A nanobody against YjbR from Paucidesulfovibrio

Target, the YjbR protein: MADDFRTLLKEAYRSPDGWGRTYEELKVGGVFTLSVQASDTHSSTPEEILDDPFQYEAFEVTLSQDDAPFIDTPGKGAWDELKQRPWAEKFGRGYIAGVRVAEYLPVAEVQRVFDDLEAYAENKGK

Starting nanobody, numbered sequentially rather than by an antibody scheme: QVQLVETGGGLVQPGGSLRLSCTASGFDVGKFSMTWYRQAPGKQRELVAVIFSGDDKTNYTDSVRGRFTISRDNTKNMVYLQMNSLKPEDTAVYYCNVLGFPSWGQGTQVTVSS

Co-folded model of the target and the binder:
Amino acid sequence: MADDFRTLLKEAYRSPDGWGRTYEELKVGGVFTLSVQASDTHSSTPEEILDDPFQYEAFEVTLSQDDAPFIDTPGKGAWDELKQRPWAEKFGRGYIAGVRVAEYLPVAEVQRVFDDLEAYAENKGK
Amino acid sequence: QVQLVETGGGLVQPGGSLRLSCTASGFDVGKFSMTWYRQAPGKQRELVAVIFSGDDKTNYTDSVRGRFTISRDNTKNMVYLQMNSLKPEDTAVYYCNVLGFPSWGQGTQVTVSS
Repeated sequence: MADDFRTLLKEAYRSPDGWGRTYEELKVGGVFTLSVQASDTHSSTPEEILDDPFQYEAFEVTLSQDDAPFIDTPGKGAWDELKQRPWAEKFGRGYIAGVRVAEYLPVAEVQRVFDDLEAYAENKGK
Repeated sequence: QVQLVETGGGLVQPGGSLRLSCTASGFDVGKFSMTWYRQAPGKQRELVAVIFSGDDKTNYTDSVRGRFTISRDNTKNMVYLQMNSLKPEDTAVYYCNVLGFPSWGQGTQVTVSS
């Protein structure tokens, strides 16, 4: 069982003017970068800066693959396999090719993504 | 306030080079994975290059690999994209951004034409 992803979240930036806060990116399995964010400028529930990440119901999540190719490269990127996961429907191609983005992703789903990516990376033998 | 300003675009002949610059204010570029995106006419924006936080590992879309180099200078709070061997298909507006965030800048136009 993996640890709760919320215990891994560390604040990287907070605006002196009281708008915006960014958590550090999470490195998952040595091959994925997961941006898990919640603030007044992210698609989180609530859309507020809260000091305790356990007070959020949903997060904005961006998933990328660290090594070539980009995650969504047809026939080469990990998304060809990951798109079959139950959580994958929440991740859109969105506005930008090269990453996958989920808005207002419930806490339980963020945890499934985190755990699945760790397992996926481990099974690929790195 | 967080701001990203892209500069360095222009008109260049095929085979030429350009260096794009991204000046960041309001946050430290060294603490984030930083990206260059591009949007060509009639196309969706696409991720071109990433420089990852922590270890400065880089990744590129296949069509620019070996021709483009992303880098950053944390003391100047800047991100760069060195573009060599430019092709007409590289024509686009280029945007600098934090990985996973919407674009906030106006971008810089790169036009590759004979």

All structures and binding effects here are computed estimates that only experiments could confirm.

The first mutant is S33->T in the binder's CDR1, where the serine hydrogen-bonds to the target's loop residue E25 through both side chain and backbone. Predicted binding is reduced, and the starting design stays. The model cannot place the mutant reliably, so the cause is uncertain, but threonine's extra methyl may crowd a close polar contact.

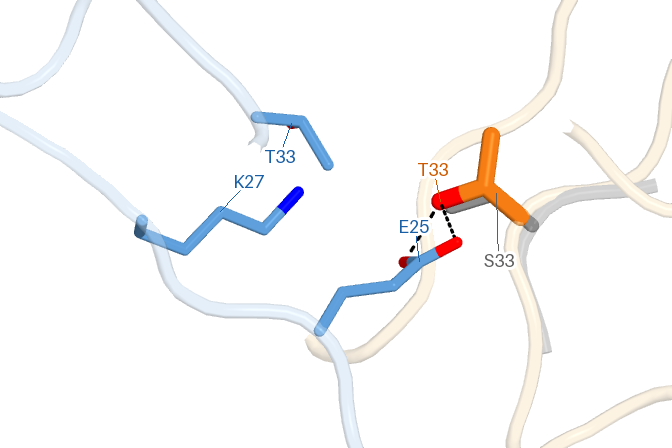
S33->T beside target E25, K27 and T33, with the old side chain gray, the new one orange and target residues blue. Here and below, any dashes link polar atoms that lie close in one sampled model; the text counts only contacts that most of the models share.

L99->F/G100->S changes CDR3. L99 rests against the target's strand residues T33 and S64, while G100 only grazes E60 and T62. The modelled interaction gets stronger, and this becomes the best design so far. F99 keeps the leucine's partners and also reaches target T62 and V99, and S100 hydrogen-bonds to S35 and T62, with a backbone bond to H42. Binder V2 and F27 also meet target W19, and Q1 meets D17, though V50 leaves F70. Both the broader ring and the new hydroxyl plausibly help, but their shares cannot be separated.

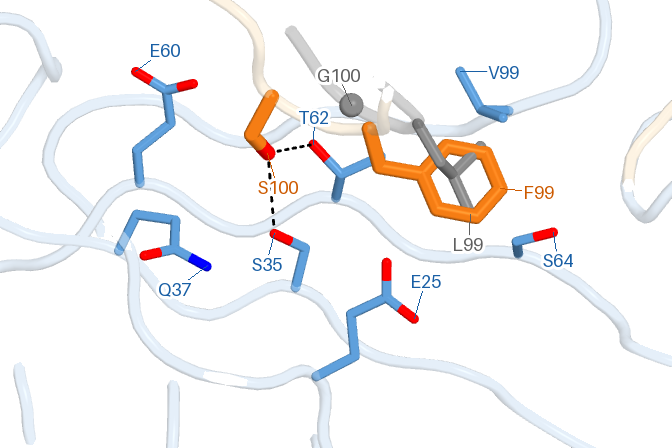
L99->F/G100->S with target E25, S35, T62, S64 and V99 among the surrounding residues.

K31->I replaces a CDR1 lysine that just brushes target A12. Predicted binding is essentially unchanged, and the mutation is not kept. The isoleucine lies loosely near A12 and Y13, and binder Q1 loses target D17. Neither side chain seems engaged enough to matter much.

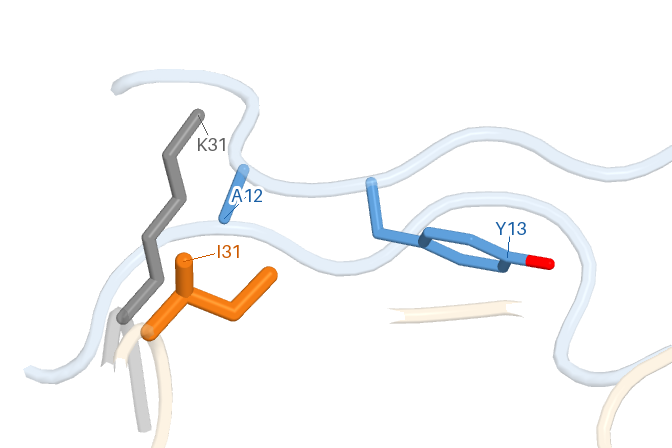
K31->I next to target A12 and Y13.

S100->Y/P102->F puts two aromatic residues into CDR3. S100 bonds to target S35, T62 and H42, and P102 lies against W19 and T41. The pair is predicted to impair binding severely and is dropped. No dependable complex emerges. Tyrosine may be too big for the serine's site, or the loop may need proline's rigidity.

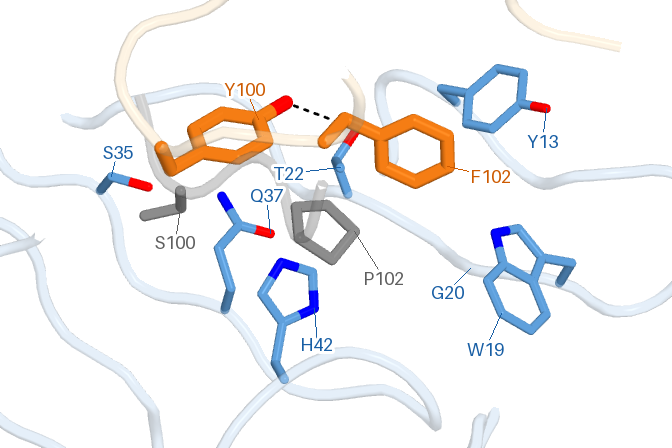
S100->Y/P102->F near target W19, S35, Q37 and H42.

In F27->W/S100->Q, the same serine changes along with a CDR1 phenylalanine that contacts target Y13 and W19. This mutant is less likely to bind, by the model, and is set aside. W27 only skims Y13, and binder Q1 and V2 come away from target D17 and W19. Q100 keeps the backbone bond to H42 and leans on Q37, but loses the bonds to S35 and T62. Both larger side chains appear to fit less well, and either could explain the result.

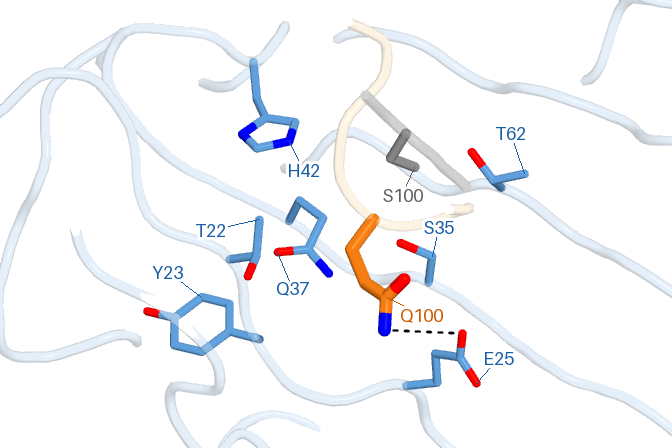
S100->Q among target S35, Q37, H42 and T62.

F99->Q/F101->I replaces both CDR3 phenylalanines. F99 covers target T33, T62, S64 and V99, and F101 touches W19. Predicted binding is greatly reduced, so both stay for now. The model finds no convincing arrangement for the complex. Flexible, polar glutamine is probably a poor substitute for a flat ring, though the isoleucine may contribute too.

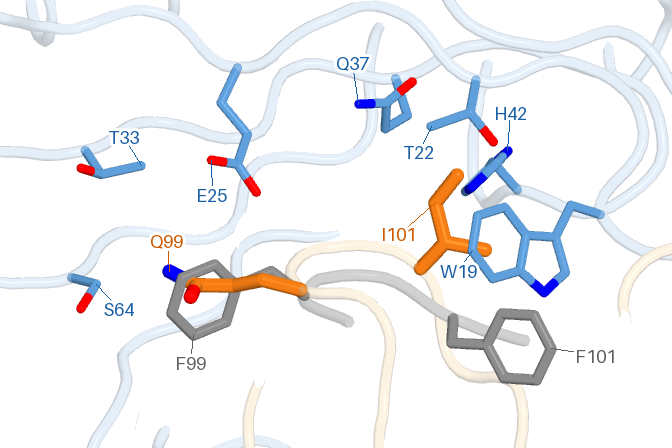
F99->Q/F101->I laid onto the earlier design's pose, near target W19, T33 and S64.

S33->D/F99->G alters the serine bonded to target E25 and the ring spanning T33, T62, S64 and V99. The modelled interaction gets much weaker, and neither mutation is carried forward. There is no trustworthy structure to inspect, but aspartate would bring a negative charge up to E25, and glycine would leave the ring's space empty.

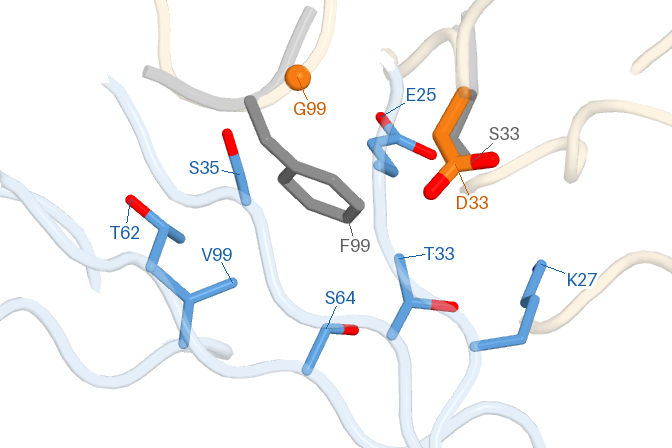
S33->D/F99->G laid onto the earlier design's pose, with target E25, T33, T62, S64 and V99.

F32->I changes a CDR1 residue that sits against target A12, W19 and T22. It is predicted to improve binding greatly, giving a new best design so far. Of those partners, I32 retains only T22, and binder F27 loses W19, while framework Q44 gains a hydrogen bond to the backbone of target G94. These contacts do not readily explain so large a gain. A more compact hydrophobic side chain may let the whole nanobody settle better.

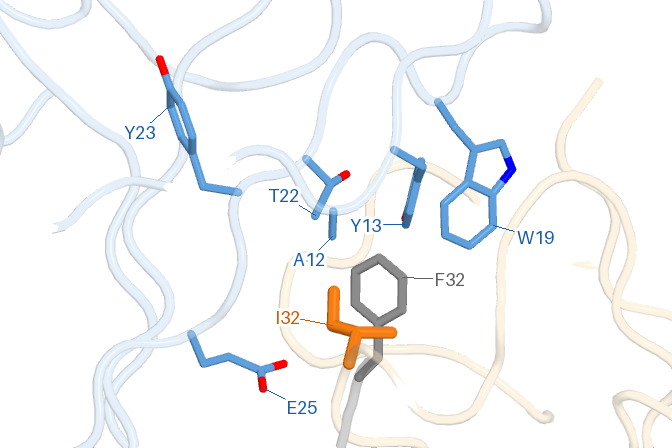
F32->I beside target A12, Y13, W19 and T22.

F99->L/P102->S restores the original leucine in place of the ring on target T33, T62, S64 and V99, and replaces the proline touching W19. The combination is predicted to be harmful and is not adopted. L99 holds only S64, whereas S102 still meets W19. The smaller footprint at binder position 99 is a likely cause, although a looser loop could add to it.

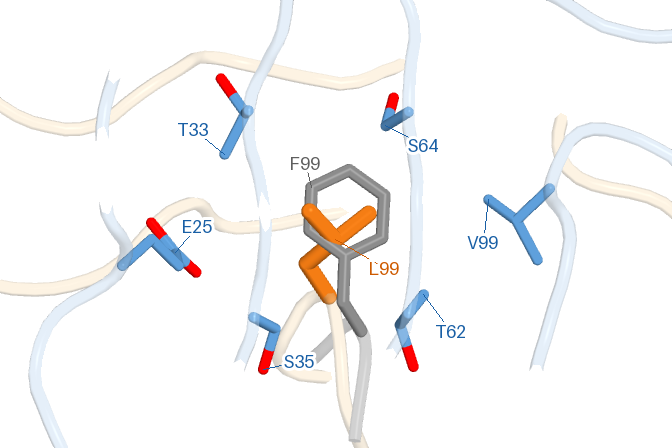
F99->L with target T33, T62, S64 and V99.

K57->N/S100->H involves CDR2 and CDR3. K57 forms a salt bridge with target D67, and S100, in the best design so far, lies only lightly against S35, Q37, H42, E60 and T62. Predicted binding is sharply reduced, and the mutant is discarded. H100 hydrogen-bonds to T62, but N57 finds no lasting partner. Framework Q44 loses target G94 and A97, and R45 loses its backbone bond to A97. The missing charge pair may be responsible, or the bulkier histidine may nudge the binder out of position.

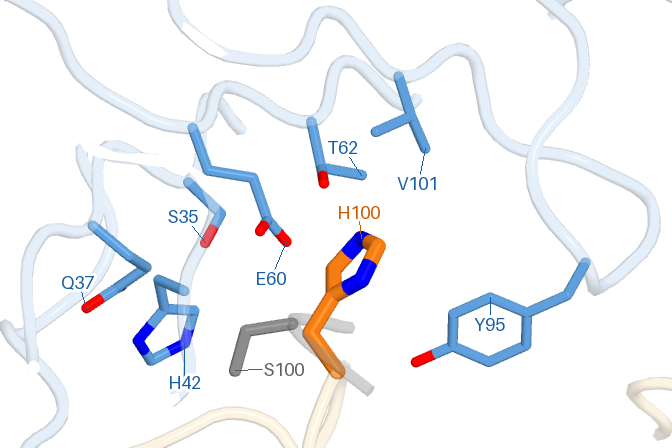
S100->H among target S35, Q37, H42, E60 and T62.

F99->V changes only the ring that covers target T33, T62, S64 and V99. The mutant is far less likely to bind, by the model, so F99 stays. No reliable placement is found. With no second mutation involved, this is direct evidence that the position matters, probably because short, branched valine cannot span the strand surface as phenylalanine does.

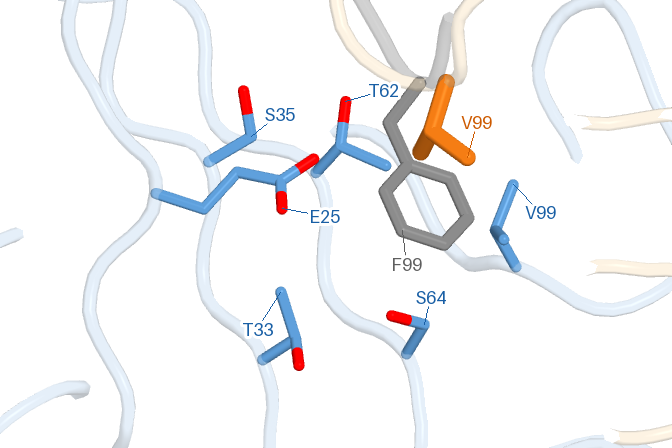
F99->V facing target T33, T62, S64 and V99.

F52->S/N59->S changes CDR2. F52 lies on target T33 and D66, while N59 hydrogen-bonds to the backbone from Q65 through A68 and rests against D66, D67 and F70. The pair is predicted to impair binding heavily and is rejected. S52 bonds to K27 instead, and S59 keeps only the A68 bond and the F70 contact. Framework R45 and L47 both lose their backbone bonds to target A97. Serine seems too small to replace the ring's surface or the amide's reach along the loop.

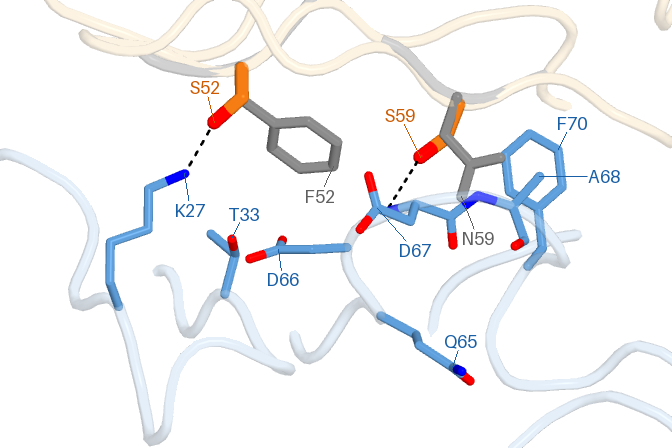
F52->S/N59->S near target K27, T33, the Q65 to A68 stretch and F70.

F27->Y/I32->K alters the CDR1 residues that touch target Y13 and T22, respectively. The modelled interaction becomes far weaker, and neither mutation is kept. The model gives no credible complex. A charged lysine may be unwelcome where a hydrophobic side chain sat, and tyrosine's hydroxyl might also lack room.

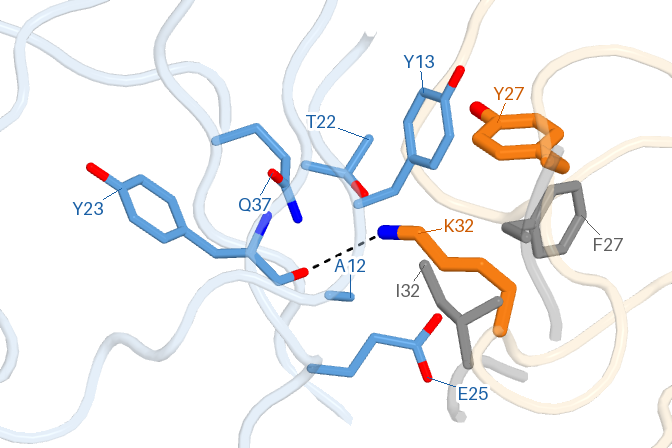
F27->Y/I32->K with target A12, Y13, T22 and E25.

K31->V/F101->P replaces the lysine, now in glancing contact with target A12 and E24, and the CDR3 phenylalanine, which now rests on I96. Predicted binding is improved, making this the best design so far. V31 is just as peripheral, P101 still contacts I96, and binder F99 loses target T62, so the contacts offer no clear explanation. Proline may stiffen CDR3 in a useful shape. The neutral K31->I result points toward the proline, but neither mutation is tested alone.

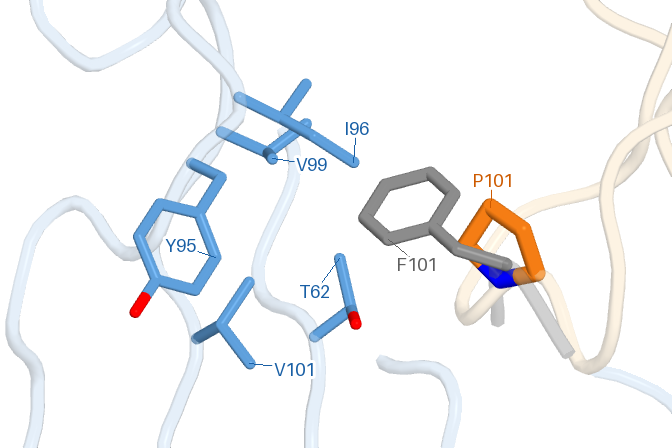
F101->P beside target Y95, I96 and V99.

V31->R/N59->A changes the valine close to target A12 and E24 and the asparagine that bonds to the backbone of Q65, D66 and D67. The pair is predicted to be very harmful and is not retained. R31 gains a salt bridge to E24 and bonds to the backbone of E11 and A12, but comes near the like-charged K10. A59 keeps only F70. Binder I32 and F99 also lose target E25, and S100 loses its H42 bond. As with N59->S, the missing amide is a plausible cause, though the arginine may share the blame.

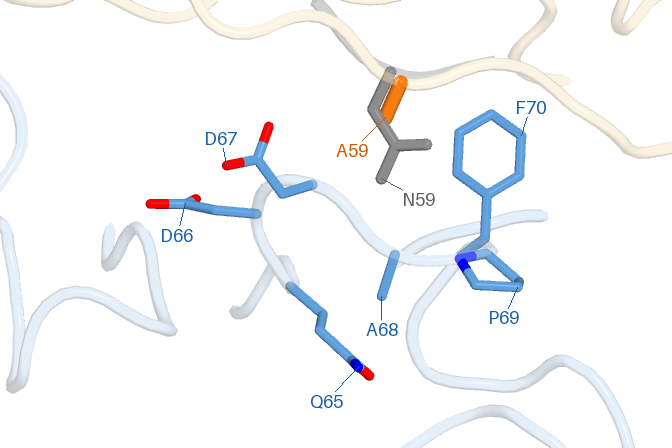
N59->A along target Q65, D66, D67, A68 and F70.

S33->G removes the side chain from the serine whose hydroxyl and backbone both bond to target E25. Predicted binding is strongly reduced, and the serine stays. G33 keeps only the backbone bond. Binder F99 slips off target T33 and V99 and V2 loses its bond to S15, while P102 gains T41. Together with S33->T, this suggests that the site needs a hydroxyl with no extra bulk.

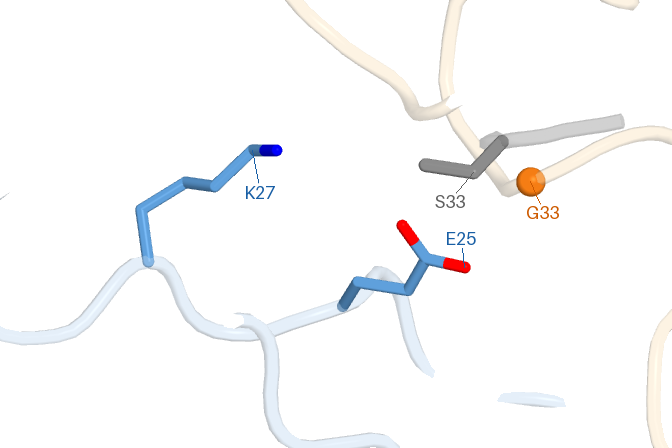
S33->G next to target E25 and K27.

The best design overall carries K31->V/F32->I/L99->F/G100->S/F101->P. Its predicted binding is greatly improved over the start, and its interface is modelled with confidence.

Final sequence: QVQLVETGGGLVQPGGSLRLSCTASGFDVGVISMTWYRQAPGKQRELVAVIFSGDDKTNYTDSVRGRFTISRDNTKNMVYLQMNSLKPEDTAVYYCNVFSPPSWGQGTQVTVSS

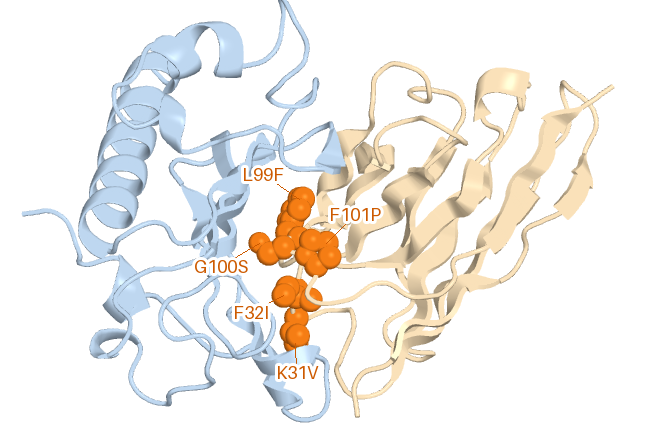
The final complex, with the target pale blue, the binder pale orange and side chains that differ from the start as orange spheres.

Against this target, the predictions favor serine at binder position 33 to bond with target E25, a compact hydrophobic isoleucine at 32 against T22, and phenylalanine at 99 across T33, S64 and V99. These have the firmest support, each from a single mutation. Paired mutations suggest a small serine at 100 for target S35, T62 and H42, prolines at 101 and 102 against I96 and W19, and phenylalanine at 27 on Y13. Position 31 appears to tolerate lysine, isoleucine or valine.

The predictions also favor leaving CDR2 intact, with F52 on target T33 and D66, a positive K57 opposite D67, and the N59 amide along the Q65 to D67 backbone. The framework contributes as well: binder R45 and L47 bond backbone to backbone with target A97, Y37 and W104 contact I96, and V2 and L4 meet W19, though none of these is tested by mutation. The changes to avoid, by the model, are replacing S33, shrinking F99, enlarging S100, shortening the CDR2 contact residues and, less certainly, putting a charge at 32.